A glutamate on a short helix stands out at this site on N-acetylmuramic acid 6-phosphate etherase from Mycoplasmopsis felis, within reach of both chains of the starting antibody Fv. All structures and binding changes described here are computed, and none has been checked by measurement.

Target sequence, possibly a single domain: MQNKKLDTLSDSELINIFDHSLIDVDIAYKNMSNEIINVVNKCVDLIKKGGRIFYVGAGSSGRIGMVDALDILPTFGEDNWFKYSMAGGDQAILKSLEGYEDNFDLGIFDAQNNNINENDLIIGLSASGNTKYVNGFFVYAKQKNAKTALLTNQTDGICFENTDIILYGNTGSEIIDGSTRLKAGTLQKIVLNTISSMTAIKI

Starting design: VH: QVQLVQSGAEVKKPGSSVKVSCKASGGTFDDYAYIWVRQAPGQGLEWMGRINPDFDDTNYAQKFQGRVTITADKSTTTAYMELSSLRSEDTAVYYCARPLSWSPPGYLQDWGQGTLVTVSS VL: DIQMTQSPSTLSASVGDRVTITCRASQSTSDRLAWYQQKPGKAPKLLIYKISTLQSGVPSRFSGSGSGTEFTLTISSLQPDDFATYYCQQDILNLYTFGQGTKLEIK

Predicted complex (target, then binder):
Amino acid sequence: MQNKKLDTLSDSELINIFDHSLIDVDIAYKNMSNEIINVVNKCVDLIKKGGRIFYVGAGSSGRIGMVDALDILPTFGEDNWFKYSMAGGDQAILKSLEGYEDNFDLGIFDAQNNNINENDLIIGLSASGNTKYVNGFFVYAKQKNAKTALLTNQTDGICFENTDIILYGNTGSEIIDGSTRLKAGTLQKIVLNTISSMTAIKI
Amino acid sequence: QVQLVQSGAEVKKPGSSVKVSCKASGGTFDDYAYIWVRQAPGQGLEWMGRINPDFDDTNYAQKFQGRVTITADKSTTTAYMELSSLRSEDTAVYYCARPLSWSPPGYLQDWGQGTLVTVSS
Amino acid sequence: DIQMTQSPSTLSASVGDRVTITCRASQSTSDRLAWYQQKPGKAPKLLIYKISTLQSGVPSRFSGSGSGTEFTLTISSLQPDDFATYYCQQDILNLYTFGQGTKLEIK
């Protein structure tokens, strides 16, 4: 329904719609403050014990996780604290590869190949809460007694079954229906930046 | 076996606070959330709040927000519920219970024996 | 935020009867619905979780069903030990809600 009406708007009206969407992101972010702090404290504890933090996602979420994990070295001089795992690997970073987000077994396989263990925290990125790749990674992680956090815009989904702590952000409907790279992706970026930056500051 | 053992009954005056303890044994303390539920005489079950000790992650029922504080001490494997500004309406049996800290959430397999808190002038 | 409403509030039945207790949620929930039995002076006991999965040690005469906003606990042949108060419970985002209870009394 939103998409059918957007093409009748002026350029100024469209800019105002995108501008006001930032308010939804800001509200969602502020409502997560306690959960973000709790995740940061866990990150600090695990890193001090020699553990690792993994961002796990597919598509845009996977790219957002990758960028944050890789930026820790140039910002804070450390390259072992934050890792990423993306459906379809490095090739999916450079190209939009379809079908990998629905591959549950690939999630298990990637978790196994990263030697996920009880000293790791997995931060899964799934706006829908239903990304099968993320859930596969979570299933293996829980079998290895790793901890799991889910960053999501929904109140339920298959990933919730294997989640220790929920980072829930209600950004409402996307400006373009189904385009989670907009508000949901913006929330993901600022939440991950906060987690990694606060973790580094507190170490 | 898993056991949740709560502190003994208490009699309190209006305006004071009460802190009920819940000592857990069996399983790993951090694998569970700790839920507080109360039951006034002749009334139903009323959820008060929850803590996941592993993340120090808390959630409170709206009715108790601002009056209840739930904490956990990993070194003693004990969860606590403190209720402040007590009123006669807070007279109830207070239970702790524990689900897994992760999914499937929401089912309460293990329950403490209950702690009667009486608020009277 | 979600409210759970049970019906009936009180139910009288005889040993051997089939009884049904209904729980209605104010909004649609997932499969995170549980049923508890409580006897006077005792802590509640988990009977059923995930709508229909029996907890270990619960007699097979207990069953659960439902979806969306309406859920049902059924006791197929009531036994003397089944006279108690029954509660439904659900959670969303770690926020828990109980129904007000159904007292099952001997007729």

Numbering runs sequentially along each chain, rather than by an antibody scheme. At the start, heavy-chain CDR-H2 lies against target Lys42, Lys147 and nearby hydrophobic residues. CDR-H3 and the light chain meet the glutamate, target Glu161, and the light chain also reaches target Asp156.

## Candidate 1: light-chain Arg32Ala

Light-chain Arg32, in CDR-L1, only grazes target Asp156. With alanine in its place, the binder is predicted to bind less well. No reliable pose emerges, but the positive charge may matter near this acidic surface.

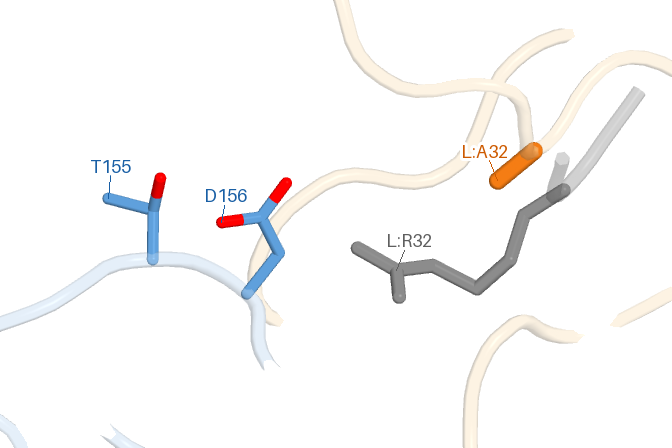
Light-chain Arg32Ala near target Thr155 and Asp156, with the old side chain gray, the new one orange and target residues blue. Each close-up shows one of several predicted models, with close polar atoms joined by dashes; some don't hold up in repeat predictions, and the text doesn't count them.

## Candidate 2: heavy-chain Pro104Arg

Heavy-chain Pro104, in CDR-H3, makes marginal contact with target Glu161. Against the starting design, Pro104Arg is predicted to be weaker. Its placement is uncertain; perhaps the loop needs proline's rigidity more than another charge.

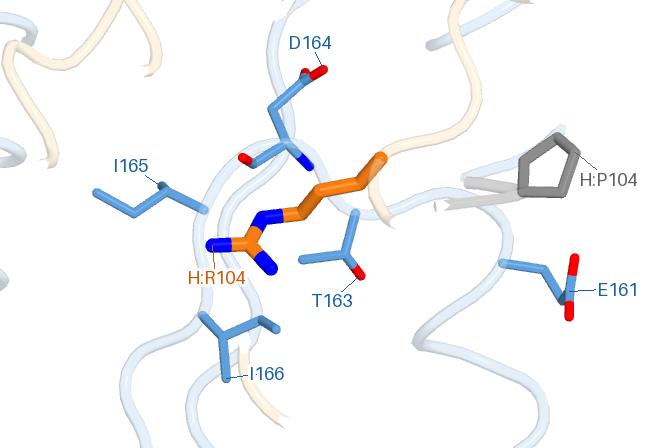
Heavy-chain Pro104Arg, laid onto the earlier pose, near target Glu161, Thr163 and Asp164.

## Candidate 3: heavy-chain Pro105Arg

Neighboring heavy-chain Pro105 has no consistent target contact. For Pro105Arg, the model expects binding to rise sharply, and the substitution is carried forward. Arginine forms a salt bridge with target Glu161, probably supplying reach and complementary charge that proline lacks.

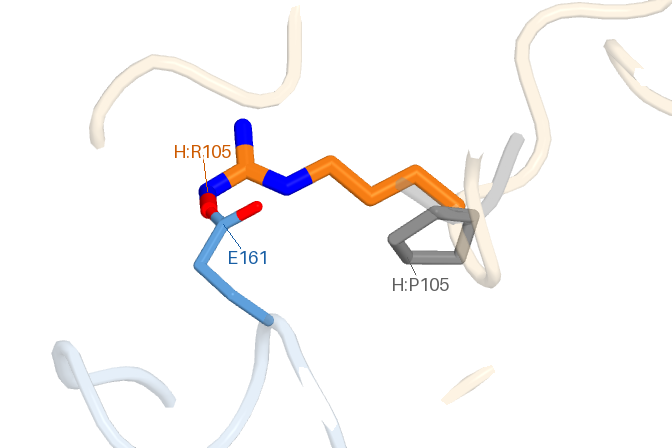
Heavy-chain Pro105Arg beside target Glu161.

## Candidate 4: heavy-chain Phe55Val

Heavy-chain Phe55, in CDR-H2, nestles among target Lys42, Leu121, Lys147, Asp164 and Ile165. With valine there, predicted binding is much worse. The model cannot settle on a pose, and valine is probably too short to fill the ring's space.

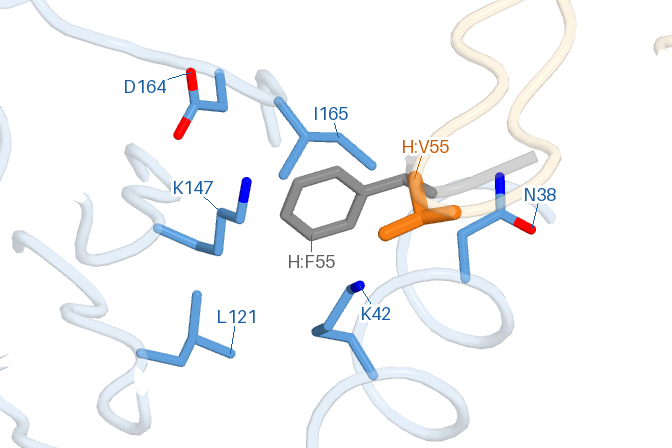
Heavy-chain Phe55Val, laid onto the earlier pose, among target Lys42, Leu121, Lys147 and Ile165.

## Candidate 5: heavy-chain Arg105Tyr

Heavy-chain Arg105 pairs with target Glu161. Compared with the best design so far, Arg105Tyr is predicted to be far weaker. No dependable pose results, but the loss suggests that this position needs positive charge more than bulk.

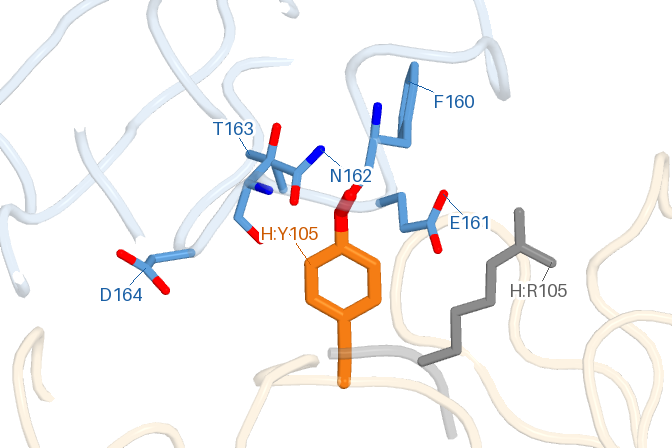
Heavy-chain Arg105Tyr near target Phe160, Glu161 and Asn162.

## Candidate 6: light-chain Lys50Pro

Light-chain Lys50, in CDR-L2, just brushes target Glu161 at this stage. For Lys50Pro, binding is expected to fall. Proline makes no lasting contact, and removing a positive charge near the glutamate is a likely cost.

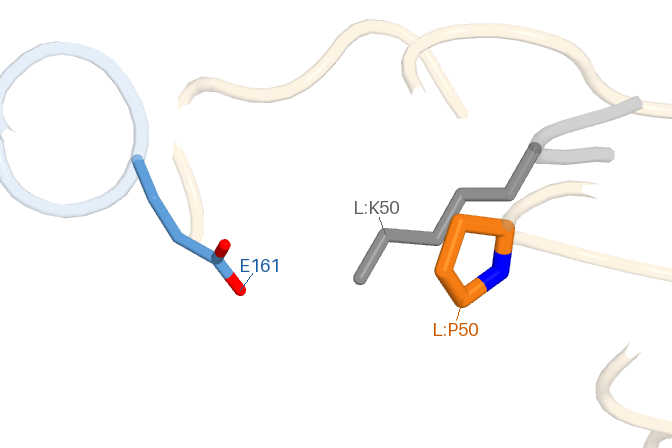
Light-chain Lys50Pro near target Glu161.

## Candidate 7: heavy-chain Asp54Pro

Heavy-chain Asp54, in CDR-H2, forms salt bridges with target Lys42 and Lys147, and its backbone hydrogen-bonds to that Lys42. With proline in place, the binder is predicted to bind far worse. The pose is unresolved; proline may distort the turn that presents heavy-chain Phe55.

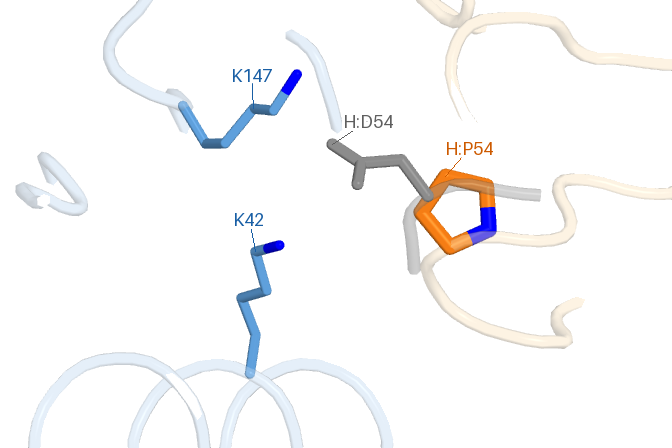
Heavy-chain Asp54Pro near target Lys42 and Lys147.

## Candidate 8: heavy-chain Asp54Tyr

The same aspartate, paired with both target lysines, now becomes tyrosine. Asp54Tyr is predicted to be stronger than the best design so far and is kept. The backbone hydrogen bond survives, the ring lies against both lysines, and heavy-chain Asp31 forms a salt bridge with target Lys147. Lysine's hydrocarbon stem can suit an aromatic partner, so lost charge alone is unlikely to explain the proline result.

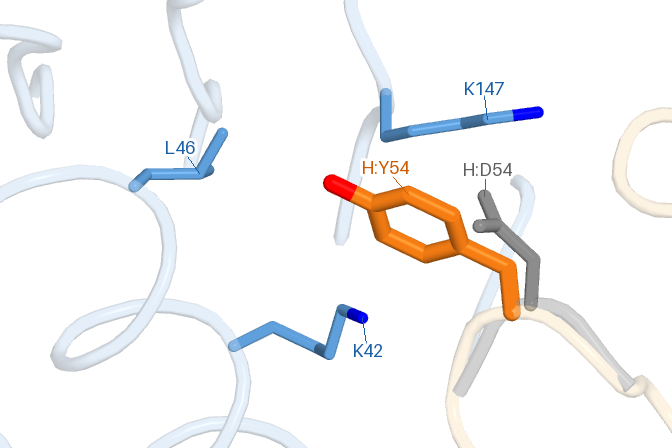
Heavy-chain Asp54Tyr with target Lys42, Leu46 and Lys147.

## Candidate 9: light-chain Leu93Lys

Light-chain Leu93, in CDR-L3, rests on target Thr155, Ile166 and Tyr168. For Leu93Lys, the model expects a steep fall in binding. Lysine touches target Thr155 and Asp156 but leaves the other two, and light-chain Ser30 loses its hydrogen bond to that aspartate. A charged side chain seems poorly suited to covering this hydrophobic patch.

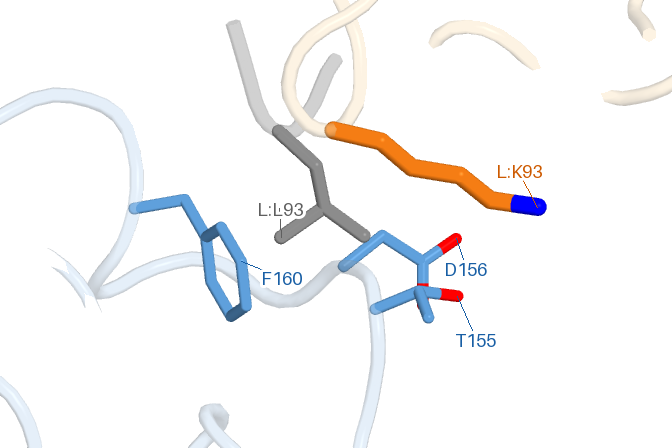
Light-chain Leu93Lys near target Thr155, Asp156 and Phe160, with the old binder laid onto the new pose.

## Candidate 10: heavy-chain Phe55Lys

Heavy-chain Phe55 still occupies its pocket, now also touching target Asn38. With lysine substituted, modelled binding is much poorer. There is no trustworthy pose, but lysine would replace a flat hydrophobic ring with a positive charge between two target lysines.

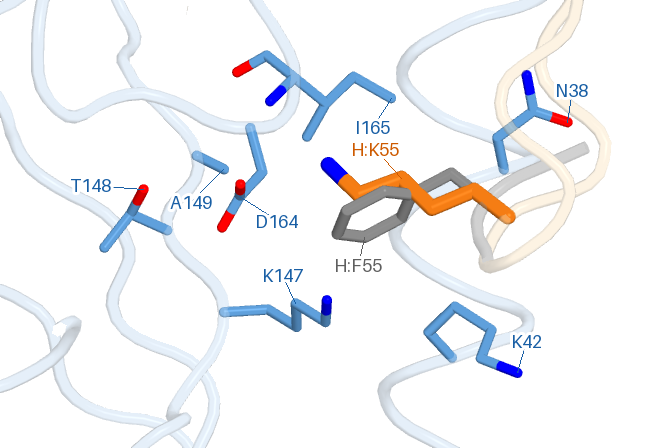
Heavy-chain Phe55Lys, laid onto the earlier pose, among target Asn38, Lys42, Lys147 and Ile165.

## Candidate 11: light-chain Lys50Tyr

Light-chain Lys50 now forms a salt bridge with target Glu161. Relative to the best design so far, Lys50Tyr is predicted to be weaker. Tyrosine touches and hydrogen-bonds to the glutamate, while heavy-chain Ser103 loses its bond to that residue's backbone. As with proline, a neutral replacement apparently cannot make up for the charge.

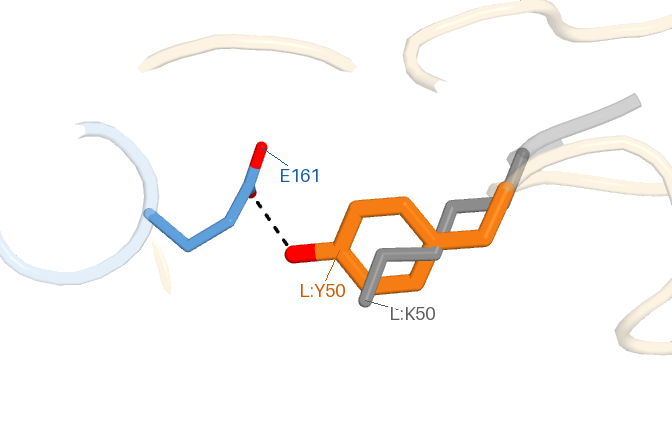
Light-chain Lys50Tyr beside target Glu161.

## Candidate 12: light-chain Asp31Arg

Light-chain Asp31, in CDR-L1, sits close to the similarly charged target Asp156. For Asp31Arg, binding is expected to rise, and the substitution is retained. Arginine lies along target Ile158 and Glu161. Relieved repulsion and added packing probably outweigh the salt bridge that light-chain Arg32 loses with target Asp156.

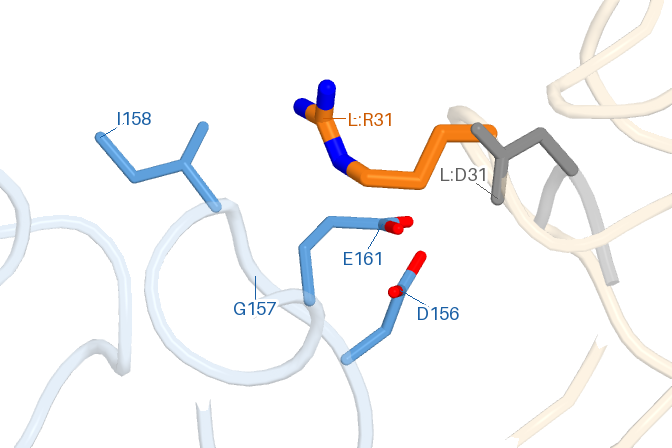
Light-chain Asp31Arg near target Asp156, Ile158 and Glu161.

## Candidate 13: light-chain Asn94Phe

Light-chain Asn94, in CDR-L3, scarcely reaches target Ile166. With phenylalanine in place, the binder is predicted to bind worse. The ring contacts target Asp164 and Ile166, but heavy-chain Tyr54 and Ser103 lose hydrogen bonds to the target. The extra bulk may shift the binder from its seat.

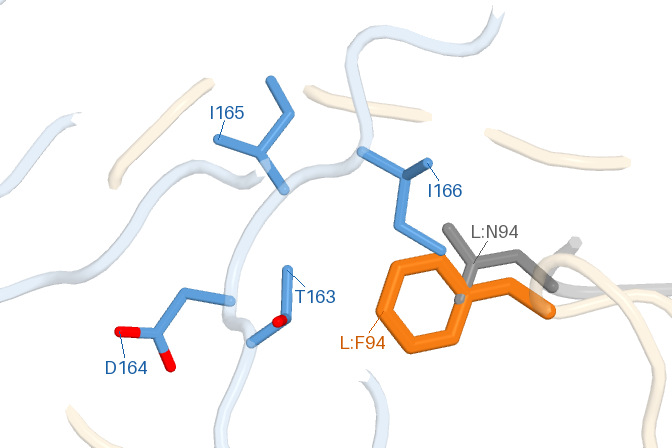
Light-chain Asn94Phe near target Asp164, Ile165 and Ile166.

## Candidate 14: heavy-chain Phe55Tyr

Heavy-chain Phe55 now contacts target Val39 along with the rest of its pocket. Against the best design so far, Phe55Tyr is predicted to be far weaker. Tyrosine hydrogen-bonds to the backbone of target Thr148 but loses target Asn38, Val39, Leu121 and Lys147. Together with valine and lysine, this suggests a pocket closely matched to an unsubstituted ring.

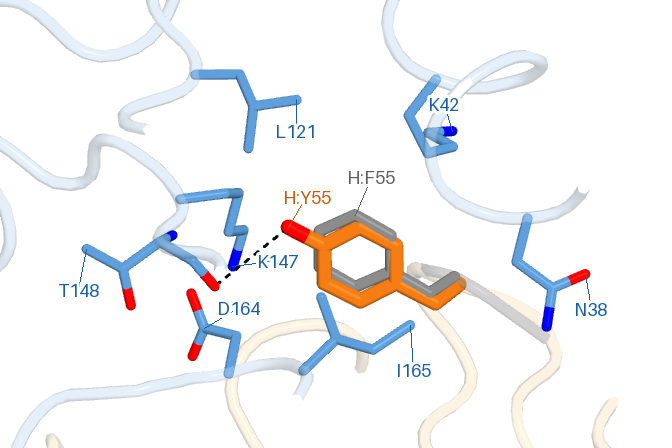
Heavy-chain Phe55Tyr among target Lys42, Leu121, Lys147, Thr148 and Ile165.

## Candidate 15: heavy-chain Pro104Gly

By now heavy-chain Pro104 sits against target Lys142, Asn162, Thr163 and Asp164. For Pro104Gly, the model expects binding to drop. Glycine only skims target Glu161, and heavy-chain Tyr107 loses its hold on that residue. Since arginine also fares worse here, proline's compact, rigid ring probably helps shape the loop.

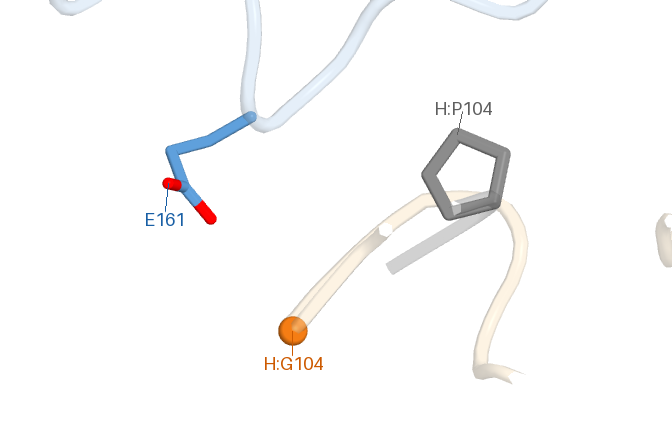
Heavy-chain Pro104Gly near target Glu161, with the old binder laid onto the new pose.

## Candidate 16: light-chain Arg32Asn

Light-chain Arg32 now forms a salt bridge with target Glu161. With asparagine there, predicted binding is poorer. The shorter side chain keeps no regular contact, and the CDR-H3 contacts rearrange. Like alanine, it presumably lacks the reach and charge this acidic surface favors.

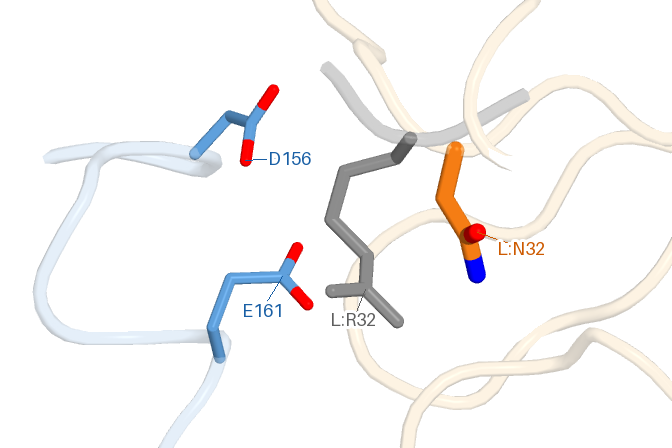
Light-chain Arg32Asn near target Asp156 and Glu161.

## What the target favors

The best design overall is candidate 12, combining heavy-chain Asp54Tyr and Pro105Arg with light-chain Asp31Arg. It has a confidently modelled interface and is predicted to bind far better than the start.

Final sequence: VH: QVQLVQSGAEVKKPGSSVKVSCKASGGTFDDYAYIWVRQAPGQGLEWMGRINPYFDDTNYAQKFQGRVTITADKSTTTAYMELSSLRSEDTAVYYCARPLSWSPRGYLQDWGQGTLVTVSS VL: DIQMTQSPSTLSASVGDRVTITCRASQSTSRRLAWYQQKPGKAPKLLIYKISTLQSGVPSRFSGSGSGTEFTLTISSLQPDDFATYYCQQDILNLYTFGQGTKLEIK

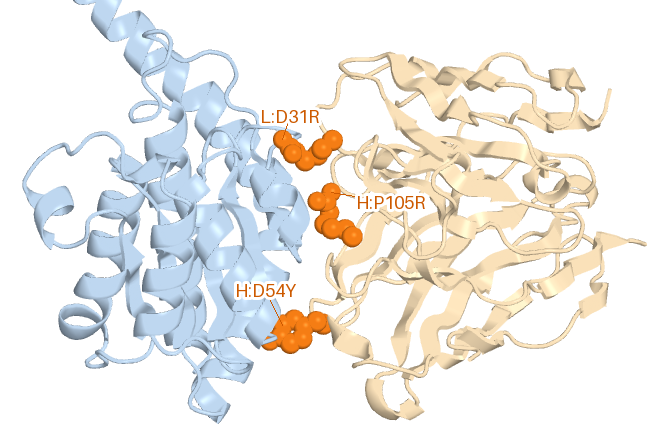
The final complex, with the target pale blue, the binder pale orange and side chains that differ from the start as orange spheres.

The predictions favor hydrophobic contacts on both sides of the interface. Heavy-chain position 55 needs phenylalanine in the pocket around target Leu121 and Ile165, where even an added hydroxyl is costly. Beside it, heavy-chain Tyr54 suits target Lys42 and Lys147. Light-chain Leu93 covers target Ile166 and Tyr168.

Around target Asp156 and Glu161, the predictions favor long, positive side chains: heavy-chain Arg105 and light-chain Arg31, Arg32 and Lys50. Their partners shift between models, and in the final one heavy-chain Arg105 hydrogen-bonds to the backbone of target Phe160. Overall charge and reach may therefore matter more than any particular pairing.

The predictions argue against replacing heavy-chain Pro104, putting proline at heavy-chain 54, placing lysine in either hydrophobic contact, or adding a bulky ring at light-chain 94. Near the acidic patch, they disfavor both an aspartate at light-chain 31 and neutral replacements for the basic residues.